Student: An arginine on a target loop lies amid several binder side chains at this site. The target is a DUF4911 domain-containing protein from Janthinobacterium, and the binder is a nanobody, numbered sequentially along its chain.

Target: MEPLSRLPARQHQVSHHSHARHHQSRLPTFLMHITVDKACLAELRQLVVKTCGSMLSFMRVEAIEHAERMKVWLCVTEPALRLTMDAVMRLLPAAEFGRISERKGA

Starting binder: EVQLVESGGGLVQPGGSLTLSCAASGSTSSIDNMAWYRQAPGKKRELVAGIFIGGLIVYMDSVKGRFTISRDNAKNSVYLQMNSLRAEDTAVYYCAATDRNHPDWKYWGQGTLVTVSS

Structure prediction before any mutation:
Amino acid sequence: MEPLSRLPARQHQVSHHSHARHHQSRLPTFLMHITVDKACLAELRQLVVKTCGSMLSFMRVEAIEHAERMKVWLCVTEPALRLTMDAVMRLLPAAEFGRISERKGA
Amino acid sequence: EVQLVESGGGLVQPGGSLTLSCAASGSTSSIDNMAWYRQAPGKKRELVAGIFIGGLIVYMDSVKGRFTISRDNAKNSVYLQMNSLRAEDTAVYYCAATDRNHPDWKYWGQGTLVTVSS
Repeated sequence: MEPLSRLPARQHQVSHHSHARHHQSRLPTFLMHITVDKACLAELRQLVVKTCGSMLSFMRVEAIEHAERMKVWLCVTEPALRLTMDAVMRLLPAAEFGRISERKGA
Repeated sequence: EVQLVESGGGLVQPGGSLTLSCAASGSTSSIDNMAWYRQAPGKKRELVAGIFIGGLIVYMDSVKGRFTISRDNAKNSVYLQMNSLRAEDTAVYYCAATDRNHPDWKYWGQGTLVTVSS
């Protein structure tokens, strides 16, 4: 299911070319990657939801390395970046951060 | 390609200071995020400090207030000023960088050893 947004619907239709709009805010959003062992995925998801709340536009999970590791893609506002990185570094020290980039989607 | 070279490691007493440097060379125009990782014997590699897009700086909790990461964008270099060093800071420190065309840390240095011991 694709998430709904004003710019190209992301989860359901608008099988077009851009990702779903988050909320109406003009605040910049960022794409953040975190890789964890399969066994840690549930804890990471709970941590992200608790930490980010409404600042989370979407979360995607890809299985990698024969489904032994999970790459998690987060789209969040800027304050959530720092909060999430701090929480993950403290509570899930084996997690690996990837590149952080500003998302162009508005 | 990009090459990262760390320097500045060594043996230091508890409470002492060290400055680590990391110089990027090669096709560096595509580098965006830079960070310091460390790995102690028997432990997994962990993010110590990073400078991310927009100048966002993060530190692991145990080094906040003691370590300072900085970056010289013109030289594609990143530095880690380490003050008030403790035995638990003993590790090999690695410089890492992301490439705007790759979703993960693509470039890693060979590491520089920091030993904090009396």

Tutor: All the structures and binding effects we discuss come from computational prediction, not laboratory measurement. Each design makes swaps in the template, the best binder so far.

Student: In CDR1, Asn33 hydrogen-bonds to the backbone of target Ile100. What does Asn33→Gln do to binding?

Tutor: It enhances predicted binding and enters the template. Glutamine keeps that bond and also rests against target Arg99, probably thanks to its extra methylene.

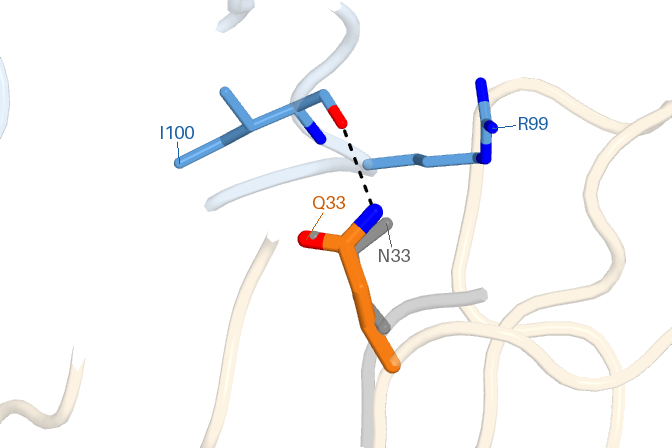
Asn33→Gln beside target Arg99 and Ile100, with the old side chain gray, the new one orange and target residues blue. Each close-up shows one of several predicted models, with close polar atoms joined by dashes; only those that persist from model to model count as bonds in the text.

Student: The backbone of CDR2's Ile57 hydrogen-bonds to target Arg82, while CDR3's Arg100 grazes target Arg99. Are Ile57→Pro and Arg100→Gly tolerated together?

Tutor: No, predicted affinity drops sharply. Gly100 still grazes the arginine, but Pro57 loses the bond. Proline may distort the backbone, or glycine may loosen CDR3; the pair leaves this unresolved.

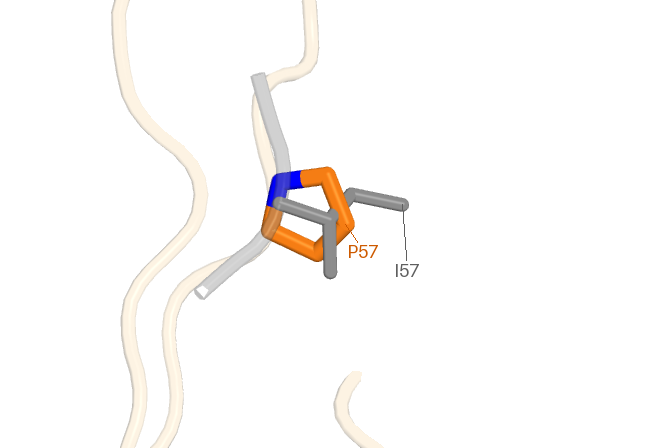
Ile57→Pro, with no target residue near enough to draw.

Student: Asp32 in CDR1 lies against target Arg99 and forms a salt bridge with it. Sort Asp32→Trp plus Arg100→Tyr: stronger, weaker or unchanged?

Tutor: Much weaker in the prediction, with no reliable bound arrangement. Losing the charge pair could contribute, as could either bulky ring.

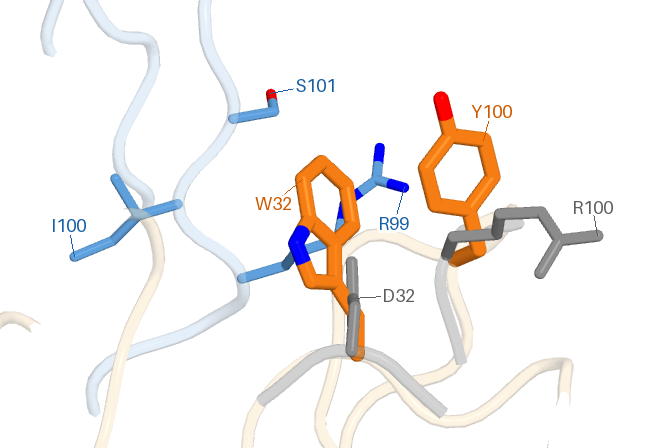
Asp32→Trp and Arg100→Tyr with target Arg99, Ile100 and Ser101.

Student: Val58 in CDR2 touches Met85 and Met89 on a target helix. Does Val58→Ile weaken the binder?

Tutor: No, it is predicted to bind more strongly, and this becomes the template. Isoleucine keeps both methionines and reaches target Arg82, so its added carbon probably fills this largely greasy patch better.

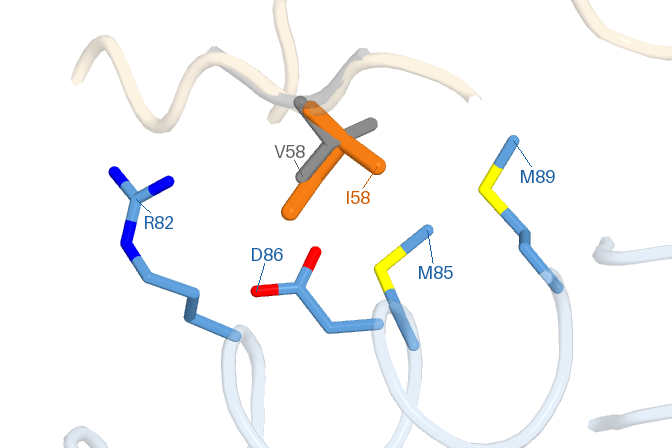
Val58→Ile with target Arg82, Met85, Asp86 and Met89.

Student: I need a binder at least as good as the template. Nearby Leu56 sits against target Leu81 and Arg82. Does Leu56→Tyr clear that bar?

Tutor: No, its modelled binding falls far short. Tyrosine keeps target Leu81 and hydrogen-bonds to target Glu78 but leaves Arg82, and binder Ile53 loses target Glu102. The new bond apparently cannot make up for leucine's fit.

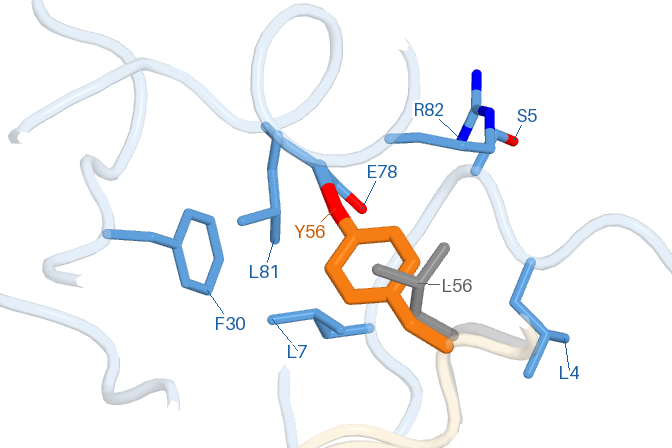
Leu56→Tyr with target residues including Glu78, Leu81 and Arg82.

Student: The binder's Asp99, in CDR3, only brushes target Arg99. Explain what Asp99→Tyr does.

Tutor: It greatly impairs predicted binding, and the binder cannot be placed with confidence. So faint a contact doesn't explain that; perhaps aspartate supports the loop's shape.

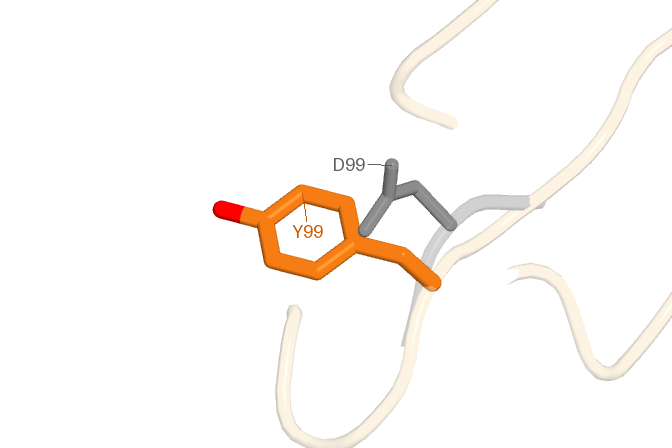
Asp99→Tyr, with no target residue within drawing range.

Student: Its neighbor Thr98 leans on target Arg99. Is Thr98→Ala tolerated without loss of affinity?

Tutor: No, much of the computed affinity is lost. Alanine still touches the arginine, though binder Ile53 loses target Glu102. The local contacts offer little explanation, but threonine's branched, polar side chain may help position CDR3.

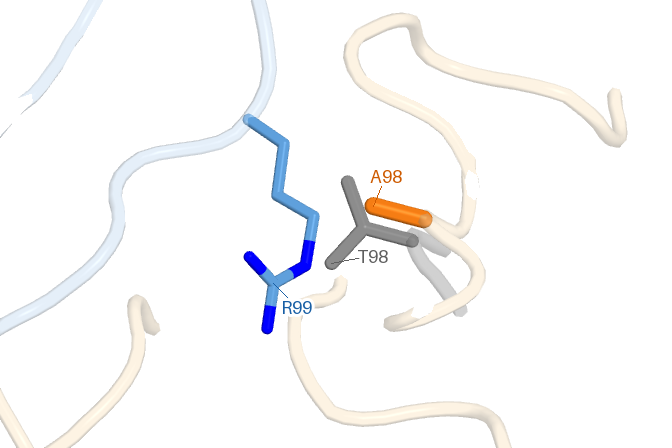
Thr98→Ala beside target Arg99.

Student: Back to Ile57 and its backbone bond to target Arg82. Is Ile57→Gln stronger, weaker or no change?

Tutor: Essentially no change in predicted binding, so the template keeps isoleucine. The bond survives, although binder Ile58 loses target Met89. Position 57 seems to work mainly through its backbone.

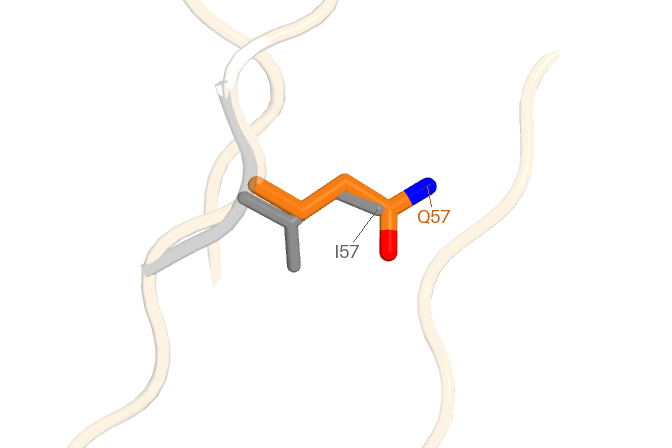
Ile57→Gln, with no target residue close enough to show.

Student: Ile58 contacts target Arg82, Met85 and Met89. Does Ile58→Leu make a weaker binder?

Tutor: Yes, far weaker by prediction. Leucine keeps the first two and loses Met89. That contact also disappears harmlessly in the previous design, so the position of the side chain's branch may matter more.

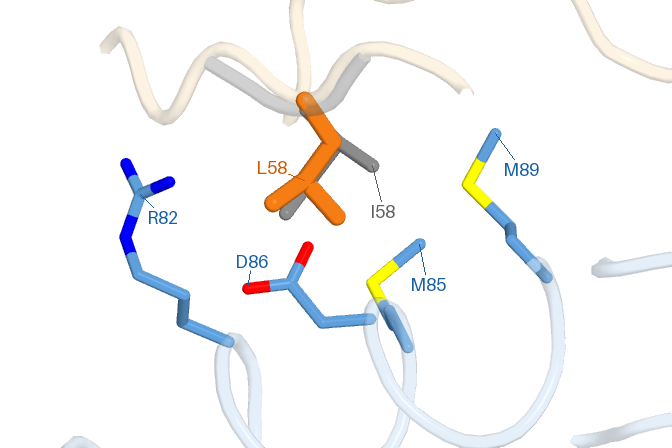
Ile58→Leu with target Arg82, Met85, Asp86 and Met89.

Student: Asp32 has its salt bridge to target Arg99. Does Asp32→Gln at least match the template?

Tutor: No, it is expected to bind far less well. A hydrogen bond replaces the salt bridge, and binder Gln33 stops touching the arginine. This suggests that a negative charge matters here.

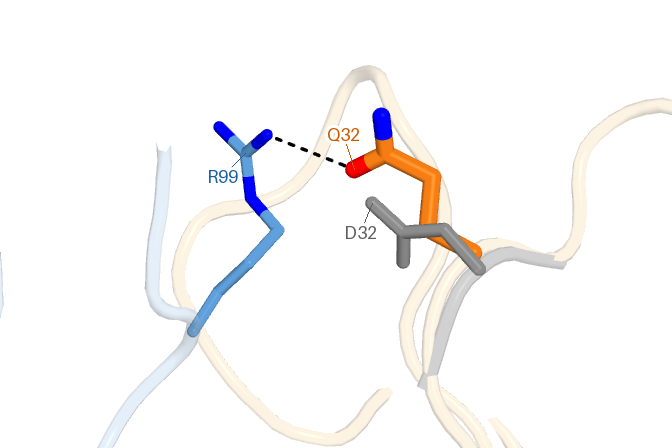
Asp32→Gln beside target Arg99.

Student: Gln33 touches target Arg99 and bonds to the backbone of target Ile100. What is the effect of Gln33→Phe?

Tutor: Predicted binding suffers badly, and no trustworthy complex emerges. The ring cannot make that hydrogen bond and may be too bulky.

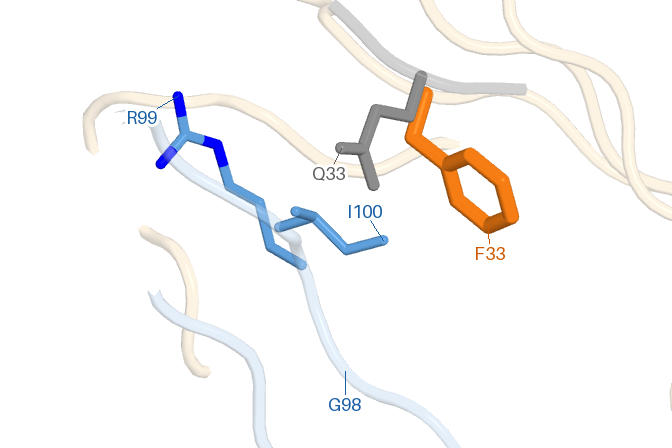
Gln33→Phe, laid onto the template's pose, with target Gly98, Arg99 and Ile100.

Student: Gly54 in CDR2 has no lasting contact, while the backbone of Pro103 in CDR3 bonds to target His33 and the backbone of target Arg99. Are Gly54→Arg and Pro103→Asp tolerated?

Tutor: Yes, predicted affinity even improves, and both join the template. Arg54 lies against target Phe30 and forms salt bridges with target Glu78 and Glu102. Asp103 keeps the backbone bonds and touches target Trp73, while binder Asp104 loses target His33 and Lys71. Pairing with the glutamates is a plausible reason, but neither swap is tested alone.

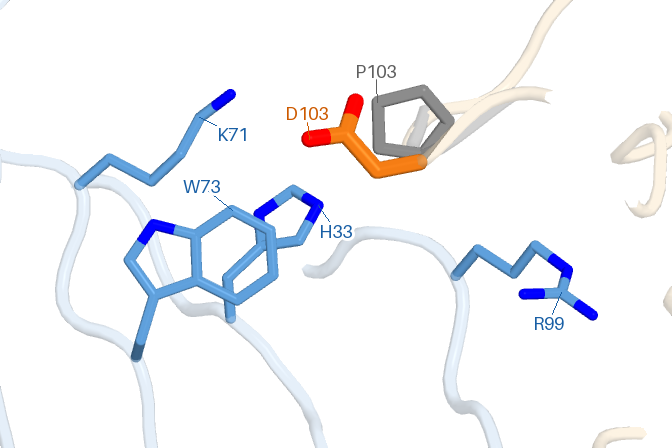
Pro103→Asp with target His33, Lys71, Trp73 and Arg99.

Student: Leu56 meets target Leu81 and Arg82, and Thr98 meets target Arg99. Which bin takes Leu56→Phe with Thr98→Gln: stronger, weaker or unchanged?

Tutor: Far weaker, as modelled. Both new residues keep those partners, so the contacts give no clear cause. Either position may need a closely matched shape, as the single swaps there suggest.

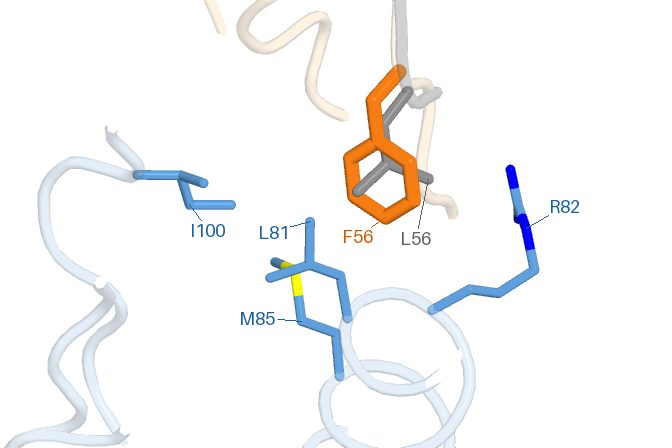
Leu56→Phe with target Leu81, Arg82, Met85 and Ile100.

Student: In this template Ile58 touches target Arg82 and Met85, and Asp103 engages target His33, Trp73 and Arg99. Do Ile58→Tyr and Asp103→Ser weaken binding?

Tutor: Yes, the predicted loss is large. Tyrosine trades target Arg82 for Met89, and serine loses Trp73 and the bond to His33. Binder Asp61 also loses its salt bridge to target Arg90. The ring may shift the binder along the helix, though either swap could be responsible.

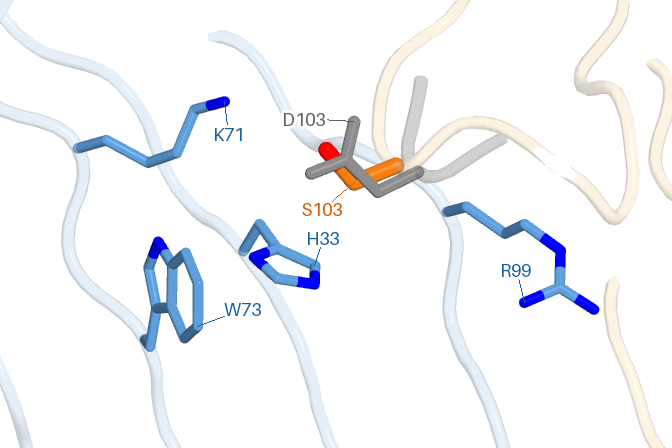
Asp103→Ser with target His33, Lys71, Trp73 and Arg99.

Student: Gln33 still reaches target Arg99 and Ile100. Does Gln33→Thr meet the template's standard?

Tutor: No, computed binding falls far below it. Threonine makes no stable target contact. It is polar but probably too short, consistent with glutamine outdoing asparagine.

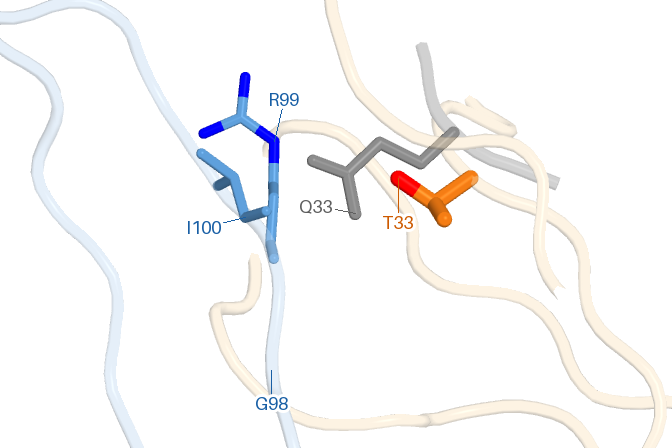
Gln33→Thr with target Gly98, Arg99 and Ile100.

Student: Asn101 in CDR3 has no consistent target partner. What does Asn101→Asp do?

Tutor: It leaves predicted binding about the same, and the template stands. Aspartate finds no partner either, which may be why. Binder Asp104 regains target His33 and Lys71 without evident benefit.

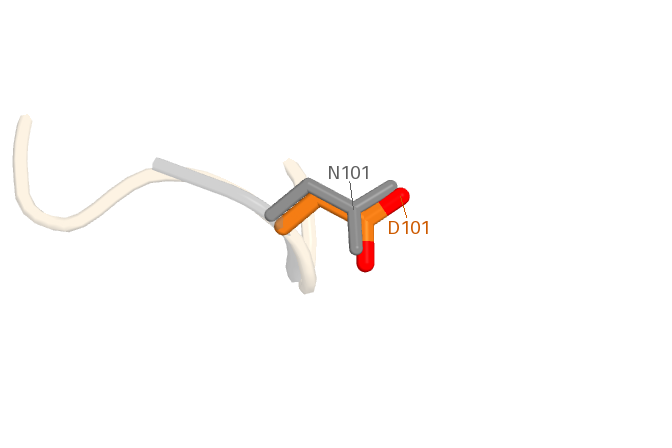
Asn101→Asp, with no target residue near enough to draw.

Student: Which design ranks best overall?

Tutor: The one carrying Asn33→Gln, Gly54→Arg, Val58→Ile and Pro103→Asp. It is predicted to bind far better than the start, with a confidently modelled interface.

Its sequence: EVQLVESGGGLVQPGGSLTLSCAASGSTSSIDQMAWYRQAPGKKRELVAGIFIRGLIIYMDSVKGRFTISRDNAKNSVYLQMNSLRAEDTAVYYCAATDRNHDDWKYWGQGTLVTVSS

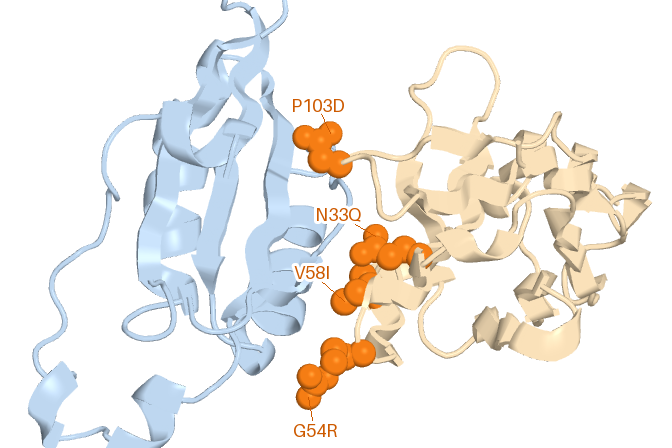
The final complex, with the target pale blue, the binder pale orange and side chains that differ from the start as orange spheres.

Student: So what does this target want from a binder?

Tutor: Around target Arg99, the predictions favor an acidic Asp32, a long polar Gln33 and a compact Thr98 on the binder. Along the target helix, they favor aliphatic Leu56 and Ile58, with a backbone bond from position 57. Arg54, facing the target's glutamates, and Asp103, beside target Trp73, are favored as a pair. Binder Phe52 and Ile53 also cover target Ile100, though no swap tests them.

The predictions argue against neutralizing binder position 32, shortening 33, trimming 98 to alanine or moving the branch at 58. Every design that introduces an aromatic ring, at 32, 33, 56, 58, 99 or 100, fares much worse, although some carry a second swap that may share the blame.